# Mutating a nanobody against a Fusobacterium DUF1018 protein

The target is a DUF1018 domain-containing protein from Fusobacterium.

Target sequence, possibly a single domain of the protein: MEKIKNGQIKYIHILKNKLNLKDEDYRNLLESKFNKKTSKDLSSKQAEILIKILERLIDNYATEKQKNKLNSLYRKVYKEKDKKEFIEEYLGKGKTENNMNIQECSKLIYILEEIVEWQEKKFGGNNE

Starting nanobody, numbered sequentially like the target: EVQLVESGGGLVQPGRSLTLSCAASGFTFRFRNMGWYRQAPGKQRELVAAIVAEGTEYADSVKGRFTISRDNAKNSIYLQMNSLRPEDTALYYCALFYPGKVDFIEENVEYWGQGTQVTVSS

In silico complex, binder last:
């Protein structure tokens, strides 16, 4: 019965921006879950449910620890910061550090760890 | 679609040199592990050389004589073969390994080229 509050609208906007959701996907979520076309038409309870859905989606994204490890490994192997092409090769076009999930980031970490381990076996213990 | 096309094979005299090329397409070249294999008549196919990021690996029989290299701008790997011997006579294959595979056994090869023949004879 109670309408969505301004604080909920603002927080939903923050969560949408973090998720980088396409407008079509967001509209589909609202229609499928709430039979609504815009978040402004939600009740306060529906907005709470939407917020929890969006927070769970964010929780499935790669963690900051994973992304830091990925960055460290990538620089060790390829001696550069820009990993966009590497991410797209293994995860597909449109995938980025900011929209990959936990499993996807773990896959990239695994690939780089195997290469680092191979490099260390080849050159470990050498003074040169 | 991944394609691997070898070229540069031929008939050469012992002690001479030859450069093999493998042009690749269908993947982001610099991030994939690749290699050269060879198969002599009646023998099993064996690794010759592999390239992993900035590192290389060679079979003992070719160390010091063969050099694998990569040109990311041309999407190609090369095998420079120096001081060729009759025992280097074989069909040479370009190989693309599965992602993350650094054990260069045939089971880890995702795609094979068609092969290019190298014959070392007087």
């Amino acid at each position: 019965m109670e309408k969505i509050k301004n604080g909920q609208i603002k927080y939903i906007h923050i969560l949408k921006n973090k998720l980088n959701l396409k407008d079509e996907d967001y509209r589909n979520l609202l229609e499928s879950k709430f039979n609504k076309k815009t978040s402004k038409d939600l009740s306060s309870k529906q907005a709470e449910i939407l917020i929890k859905i969006l927070e769970r989606l964010i929780d499935n994204y790669a963690t900051e620890k994973q992304k830091n490890k990925l960055n460290s490994l990538y620089r060790k192997v390829y001696k550069e910061k820009d990993k966009k092409e590497f991410i797209e090769e293994y995860l597909g076009k449109g995938k980025t550090e900011n929209n990959m999930n936990i499993q996807e980031c773990s896959k990239l970490i695994y690939i780089l760890e195997e290469i680092v381990e191979w490099q260390e076996k080849k050159f470990g213990g050498n003074n040169e | 679609e991944v394609q691997l096309v070898e070229s540069g094979g031929g008939l050469v005299q012992p002690g001479r040199s030859l450069t093999l090329s493998c042009a690749a397409s269908g993947f982001t070249f610099r991030f994939r592990n690749m290699g050269w294999y060879r198969q002599a008549p009646g023998k099993q196919r064996e690794l010759v050389a592999a390239i992993v990021a900035e590192g290389t690996e060679y079979a003992d029989s070719v160390k010091g004589r063969f050099t694998i290299s990569r040109d990311n701008a041309k999407n190609s790997i090369y095998l420079q073969m120096n001081s060729l011997r009759p025992e280097d006579t074989a069909l040479y294959y370009c190989a693309l390994f599965y992602p993350g595979k650094v054990d260069f056994i045939e089971e880890n090869v995702e795609y094979w080229g068609q092969g290019t023949q190298v014959t070392v004879s007087s």

All structures and changes in binding described here are predictions, and none has been measured.

1. The first mutant combines V52D in the binder's CDR2 with G100W in CDR3. V52 rests against target I115 and W118, while G100 only grazes target I111 and E114. The mutant is predicted to bind much worse than the starting design, which remains the incumbent, the best design so far. The model finds no reliable placement for it. A carboxylate is probably costly against a nonpolar surface, and tryptophan may not fit where glycine did, but the pairing does not separate these effects.

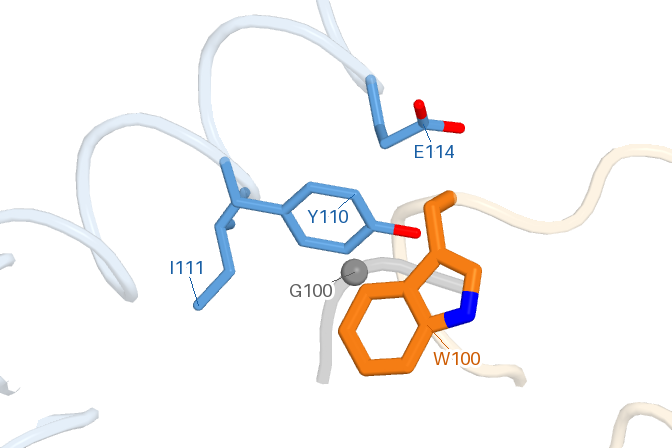
Binder mutation G100W, with the old residue in gray, the new side chain in orange, and target Y110, I111 and E114 in blue. These views use one predicted model apiece and draw its polar contacts as dashes; the text goes by what most predictions agree on, which may be fewer bonds.

2. P99M and V102F both alter CDR3, where P99 lies against target Y90 and V102 against target E114, I115 and W118. The predicted effect is negative, and neither mutation is kept. With no dependable pose to inspect, the cause can only be inferred: losing proline may loosen the loop, or phenylalanine may be too large for the space that valine fills.

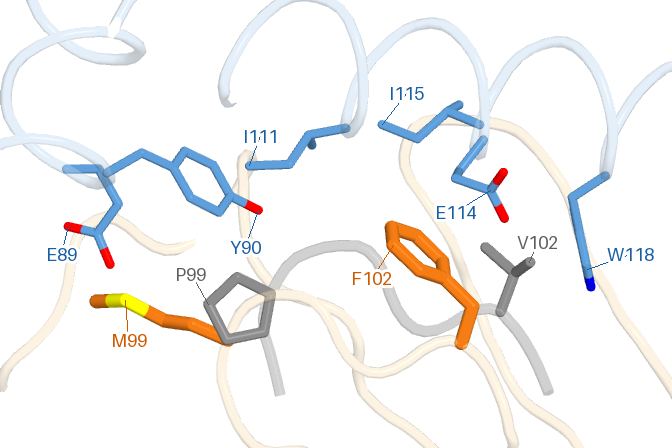
Binder mutations P99M and V102F, with target E89, Y90, I111, E114, I115 and W118.

3. R30N changes a CDR1 arginine that forms a salt bridge with target E80, and V52Y changes the valine lying on target I115 and W118. By the model, this mutant is far less likely to bind, so the starting design stays. Its position on the target is uncertain. Asparagine cannot supply the positive charge for a salt bridge, and tyrosine is much bulkier than valine, so either could be responsible.

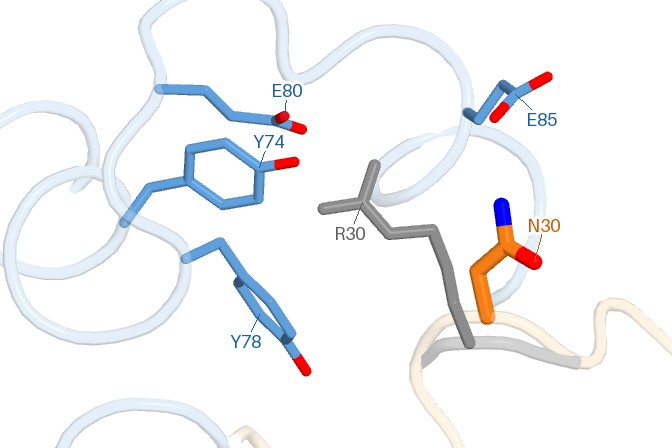
Binder mutation R30N, laid onto the incumbent's pose, with target Y74, Y78, E80 and E85.

4. E54D shortens an acidic CDR2 side chain that only brushes target V77. Predicted binding is essentially unchanged, and the incumbent keeps its glutamate. The aspartate makes glancing contact with target K79 and Q119 instead. The charge is conserved and neither residue is closely engaged, which probably explains the tolerance.

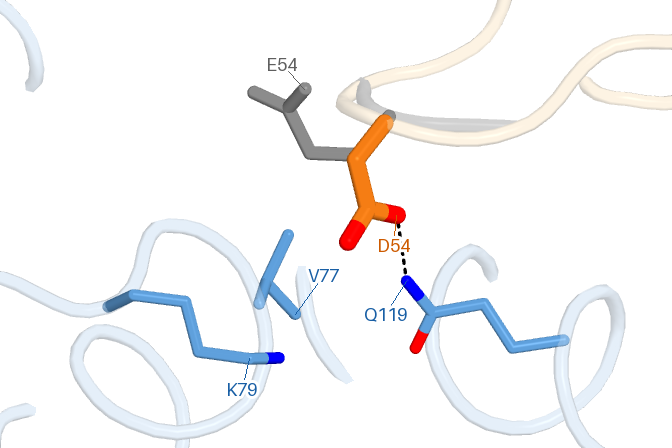
Binder mutation E54D, with target V77, K79 and Q119.

5. E110K reverses the charge of a binder CDR3 residue that has no persistent contact with the target. The mutant is predicted to bind better and becomes the incumbent. The lysine also stays clear of the target, although elsewhere binder F31 takes over from T28 in packing against target E89. Added positive charge might suit a site rich in glutamates, or it might alter how CDR3 sits, but direct contacts do not explain the gain.

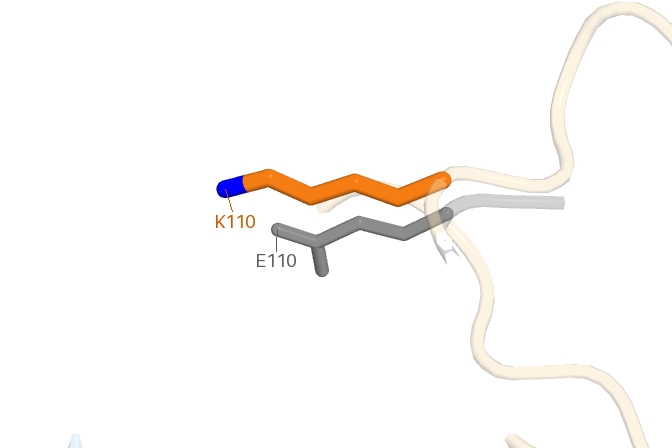
Binder mutation E110K, with no target residue near enough to be drawn.

6. N33A trims a CDR1 asparagine that lies just within reach of target I115. The modelled interface deteriorates, and the mutation is dropped. Alanine makes no lasting contact, and the surrounding packing shifts: binder F31 loses target E89, which binder T28 regains, and binder P99 loses the contact it has with target I111 in the incumbent. In this background, the asparagine may help position the neighbouring loops.

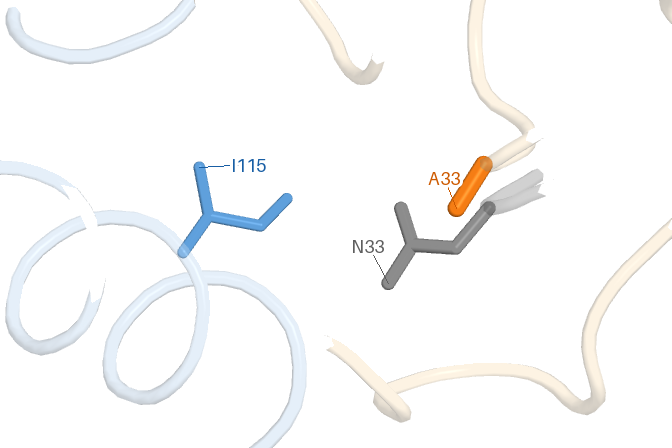
Binder mutation N33A beside target I115.

7. The next mutant carries V102Y and F104M in CDR3. In the incumbent, V102 sits against target I115 and W118, and F104 lightly touches the same tryptophan. This is expected to be a much weaker binder, and it is set aside. No convincing complex emerges. Tyrosine may crowd the target helix, while methionine exchanges a flat ring for a flexible chain, and their separate contributions are unknown.

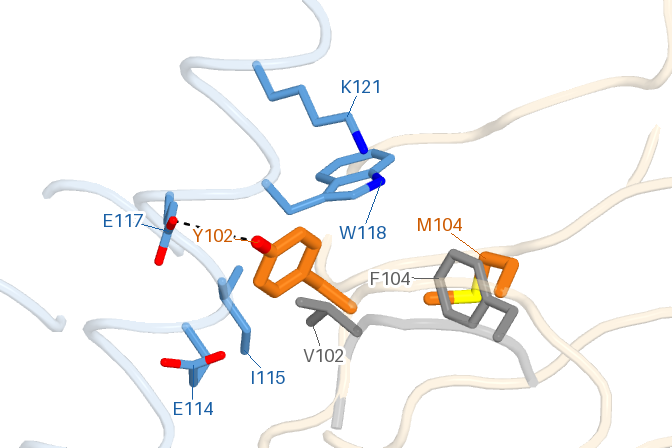
Binder mutations V102Y and F104M, with target E114, I115, E117, W118 and K121.

8. F104Y adds a hydroxyl to the binder ring that skims target W118. The predicted effect is strongly negative, so phenylalanine stays. The model cannot place the mutant with confidence, and so light a contact hardly accounts for so large a loss. Perhaps the ring also supports the fold of CDR3, in surroundings that leave a hydroxyl without room or a hydrogen-bonding partner.

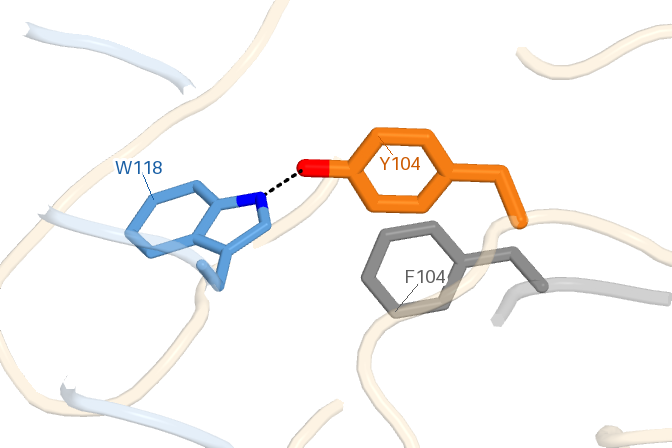
Binder mutation F104Y beside target W118.

9. F29V in CDR1 is paired with I105T in CDR3. F29 has only marginal contact with target E89, and I105 has no regular partner on the target. The mutant is predicted to bind much better and replaces the incumbent, carrying E110K with it. Neither new side chain engages the target steadily, so the contacts leave the result unexplained. Smaller residues may let the loops settle more favorably, but neither mutation can be credited alone.

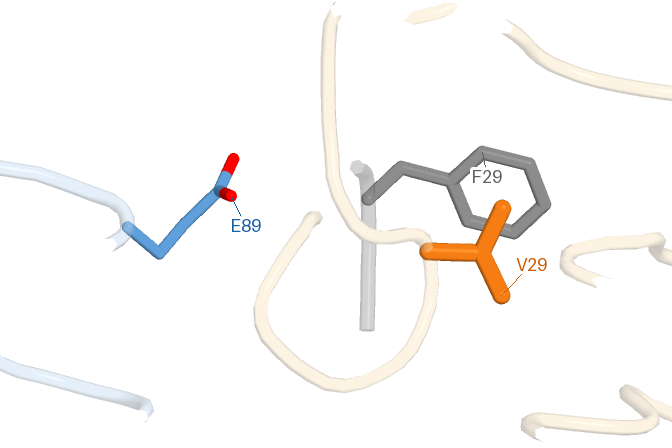
Binder mutation F29V beside target E89.

10. F31P replaces a CDR1 ring nestled among target Y74, Y78, E85, F86 and E89, at a position whose backbone hydrogen-bonds to target Y90. The model makes this mutant less likely to bind, and F31 is retained. Proline preserves the bond to Y90, adds a backbone bond to Y78 and still meets F86 and E89, but the remaining packing of the ring is gone. Nearby, binder T28 loses a hydrogen bond to target E89 and binder R30 its salt bridge to target E80. New packing by binder T28, R30 and R32 apparently fails to compensate.

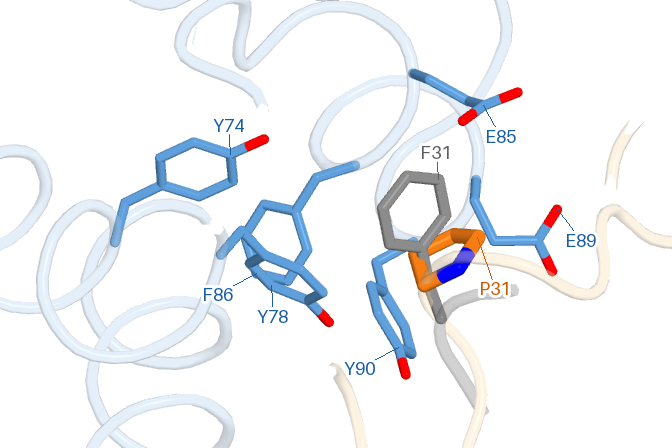
Binder mutation F31P, with target Y74, Y78, E85, F86, E89 and Y90.

11. E106A removes a negative charge from a CDR3 position with no sustained target contact. The predicted effect is neutral, and the incumbent stands. Alanine likewise finds no partner. Set beside E110K, this result suggests that making the binder less negative is not sufficient, and that the position or size of the charge change may matter.

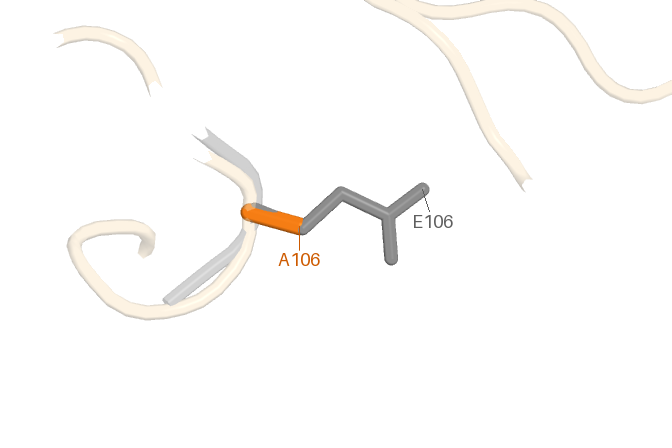
Binder mutation E106A, with no target residue close enough to appear.

12. R32Y in CDR1 accompanies V102A in CDR3. R32 forms a salt bridge with target E89 and leans on target Y90, while V102 now packs against target W118. The mutant is predicted to bind about as well as the incumbent and is not adopted. Tyrosine hydrogen-bonds to E89 and lies against both E89 and Y90, and alanine still reaches W118. Each replacement seems to preserve much of its predecessor's role, although opposing effects could also cancel.

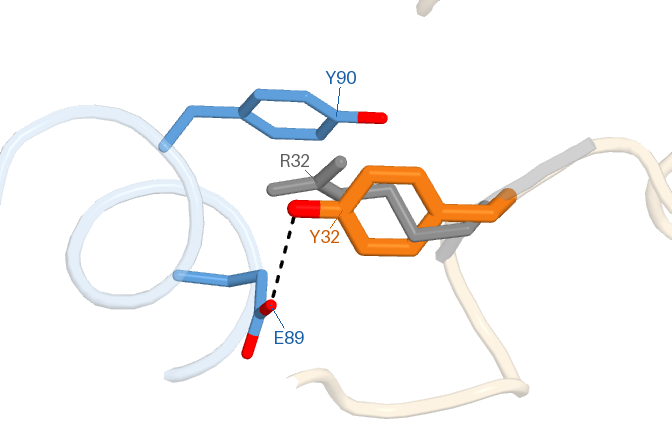
Binder mutation R32Y, with target E89 and Y90.

13. T28S and V52A each make a branched binder side chain smaller. T28 in CDR1 hydrogen-bonds to target E89 through both backbone and side chain, and V52 covers target I115 and W118. The mutant is expected to be a far weaker binder and is discarded. Its pose is unresolved. Since serine keeps a hydroxyl, reduced nonpolar packing at position 52 is a plausible cause, though a cost from T28S cannot be excluded.

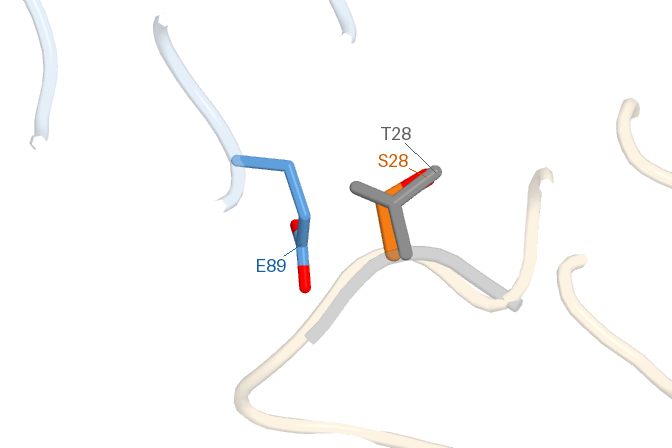
Binder mutation T28S, superimposed on the incumbent's pose, with target E89.

14. V52D now appears alone, putting an acid in place of the binder valine that meets target I115 and W118. The modelled interface deteriorates sharply, and the incumbent is unchanged. The nanobody adopts a different pose, in which aspartate has no stable contact with the target. This isolates position 52: the likely problem is the cost of stripping water from a charge to set it against hydrophobic side chains. V52D could therefore have been enough to cause the loss in the first mutant, though that does not clear G100W.

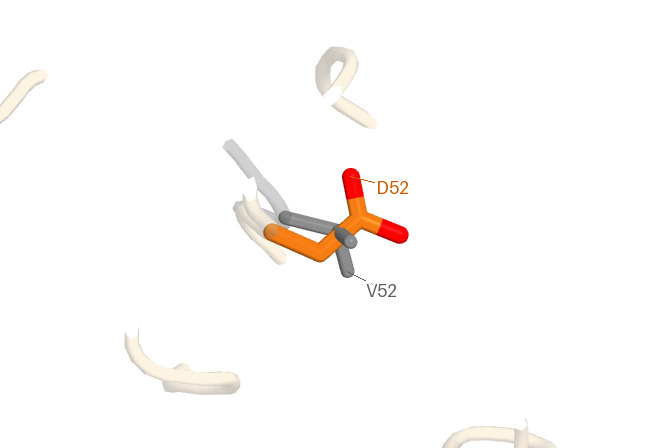
Binder mutation V52D, with the incumbent laid onto the mutant's pose and no target residue close enough to be drawn.

15. V52Y and G55D alter CDR2 together. V52 contacts target I115 and W118, while G55 sits at the fringe of target W118 and F123. The mutant is predicted to bind much worse, and both mutations are rejected. Tyrosine packs against W118 and hydrogen-bonds to it but loses I115, while aspartate hydrogen-bonds to target Q119 and rests on F123. Binder E57 and D103 also gain packing on W118, as does E57 on target K122. These additions do not explain the outcome, and they may be outweighed by the loss of valine's close fit or of glycine's backbone freedom.

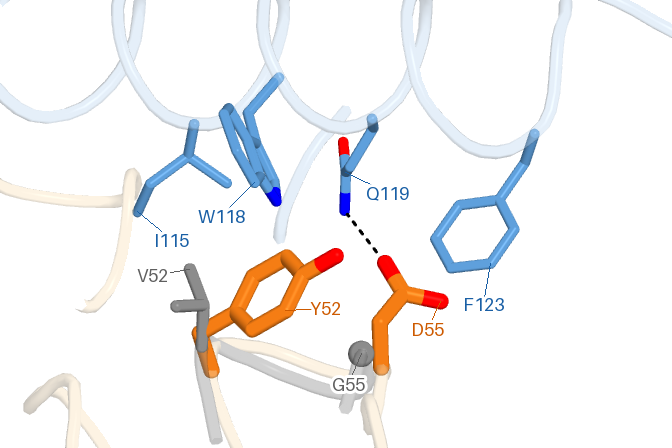
Binder mutations V52Y and G55D, with target I115, W118, Q119 and F123.

16. V52G and V102P replace binder valines that both lie against target W118, with V52 also reaching target I115. Binding is much less likely by the model, and the valines stay. No trustworthy pose is available. Glycine removes the side chain at position 52, and proline restricts the CDR3 backbone, so either could undermine the hold on this hydrophobic patch.

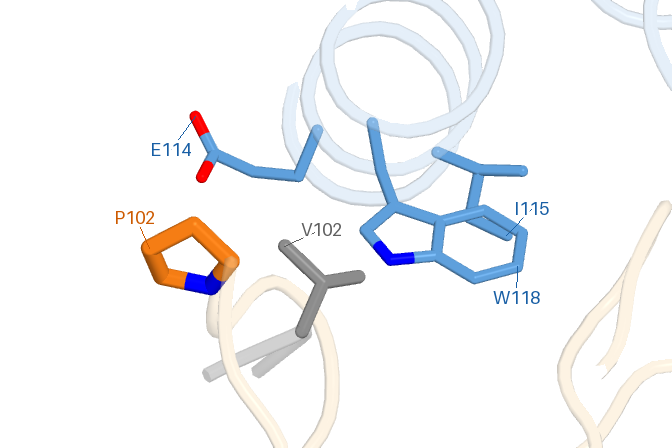
Binder mutation V102P, overlaid on the incumbent's pose, with target E114, I115 and W118.

17. N33A returns, now in a binder that carries F29V and I105T. The asparagine again has only slight contact with target I115. This time predicted binding hardly changes, and the incumbent is kept. Alanine remains out of steady contact, while binder R32 gains packing against target E89. The packing losses of the sixth mutant do not recur, which suggests that the cost of this mutation depends on the surrounding loops.

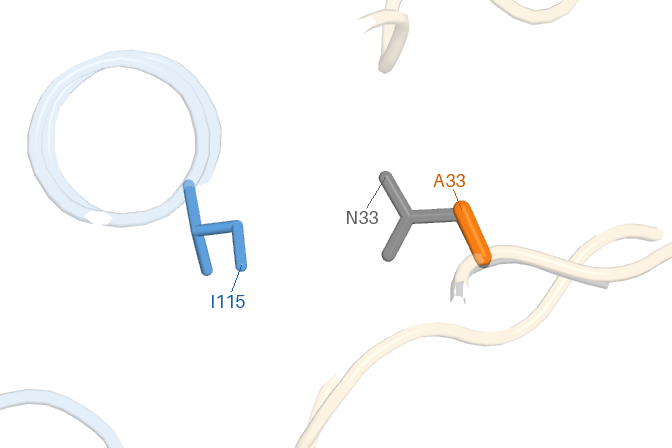
Binder mutation N33A, shown with target I115.

18. F31H in CDR1 is combined with V102R in CDR3. F31 fits among target Y74, Y78, E85, F86 and E89, with its backbone bonded to target Y90, and V102 rests on target W118. The predicted effect is large and negative, and the incumbent holds. The model does not settle on a bound arrangement. Histidine is smaller and more polar than phenylalanine, and arginine is long and charged, so either may disrupt packing against the target's aromatic side chains.

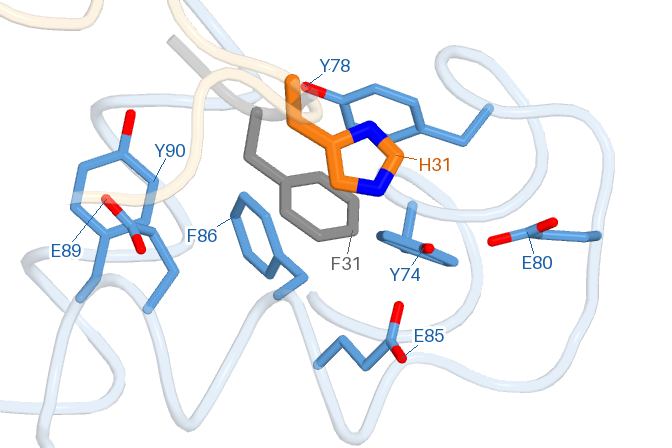
Binder mutation F31H, laid onto the incumbent's pose, with target Y74, Y78, E80, E85, F86, E89 and Y90.

The best design overall is the ninth mutant, which differs from the start by F29V, I105T and E110K. It is predicted to bind much better than the starting nanobody, although its interface is modelled with only moderate confidence.

Final sequence: EVQLVESGGGLVQPGRSLTLSCAASGFTVRFRNMGWYRQAPGKQRELVAAIVAEGTEYADSVKGRFTISRDNAKNSIYLQMNSLRPEDTALYYCALFYPGKVDFTEENVKYWGQGTQVTVSS

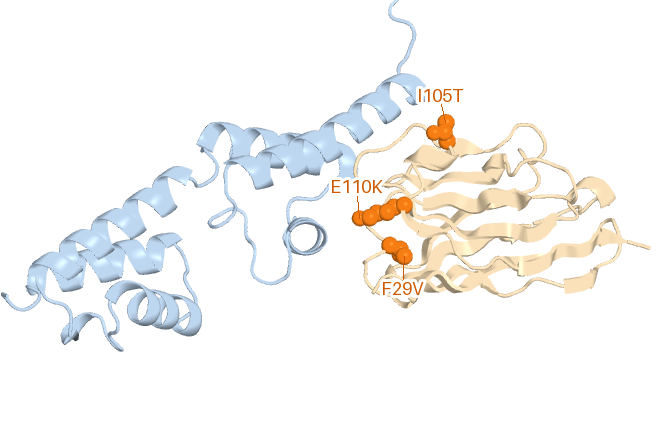
The whole final complex, with the target in pale blue, the binder in pale orange and the side chains that differ from the start as orange spheres.

The predictions favor a binder that sets compact nonpolar side chains against target I115 and W118. Binder position 52 is best left as valine: every mutant that changes it is predicted to bind much worse, although only aspartate is tested alone. Binder V102 and F104 add packing on the tryptophan, and binder E57 hydrogen-bonds to it. Position 104 favors phenylalanine over tyrosine, and position 102 appears to suit a small side chain, with alanine tolerated alongside R32Y.

On the target's neighbouring aromatic and acidic surface, the predictions favor phenylalanine at binder position 31, flanked by polar partners for the glutamates. Binder T28 hydrogen-bonds to target E89, binder R30 pairs with target E80 and E85, and binder R32 pairs with target E89, where a hydrogen-bonding tyrosine may also serve. Binder A53 adds packing on target Y78, and binder P99 on target Y90 and I111.

The changes to avoid, by the model, are an acid at binder position 52, proline at 31 and tyrosine at 104. Paired mutations also caution against resizing residue 52 or putting a bulky residue or proline at 102. The predicted gains come from keeping the contacting residues while changing loop positions that have little direct contact, with valine at 29 and threonine at 105 taken together, and lysine at 110.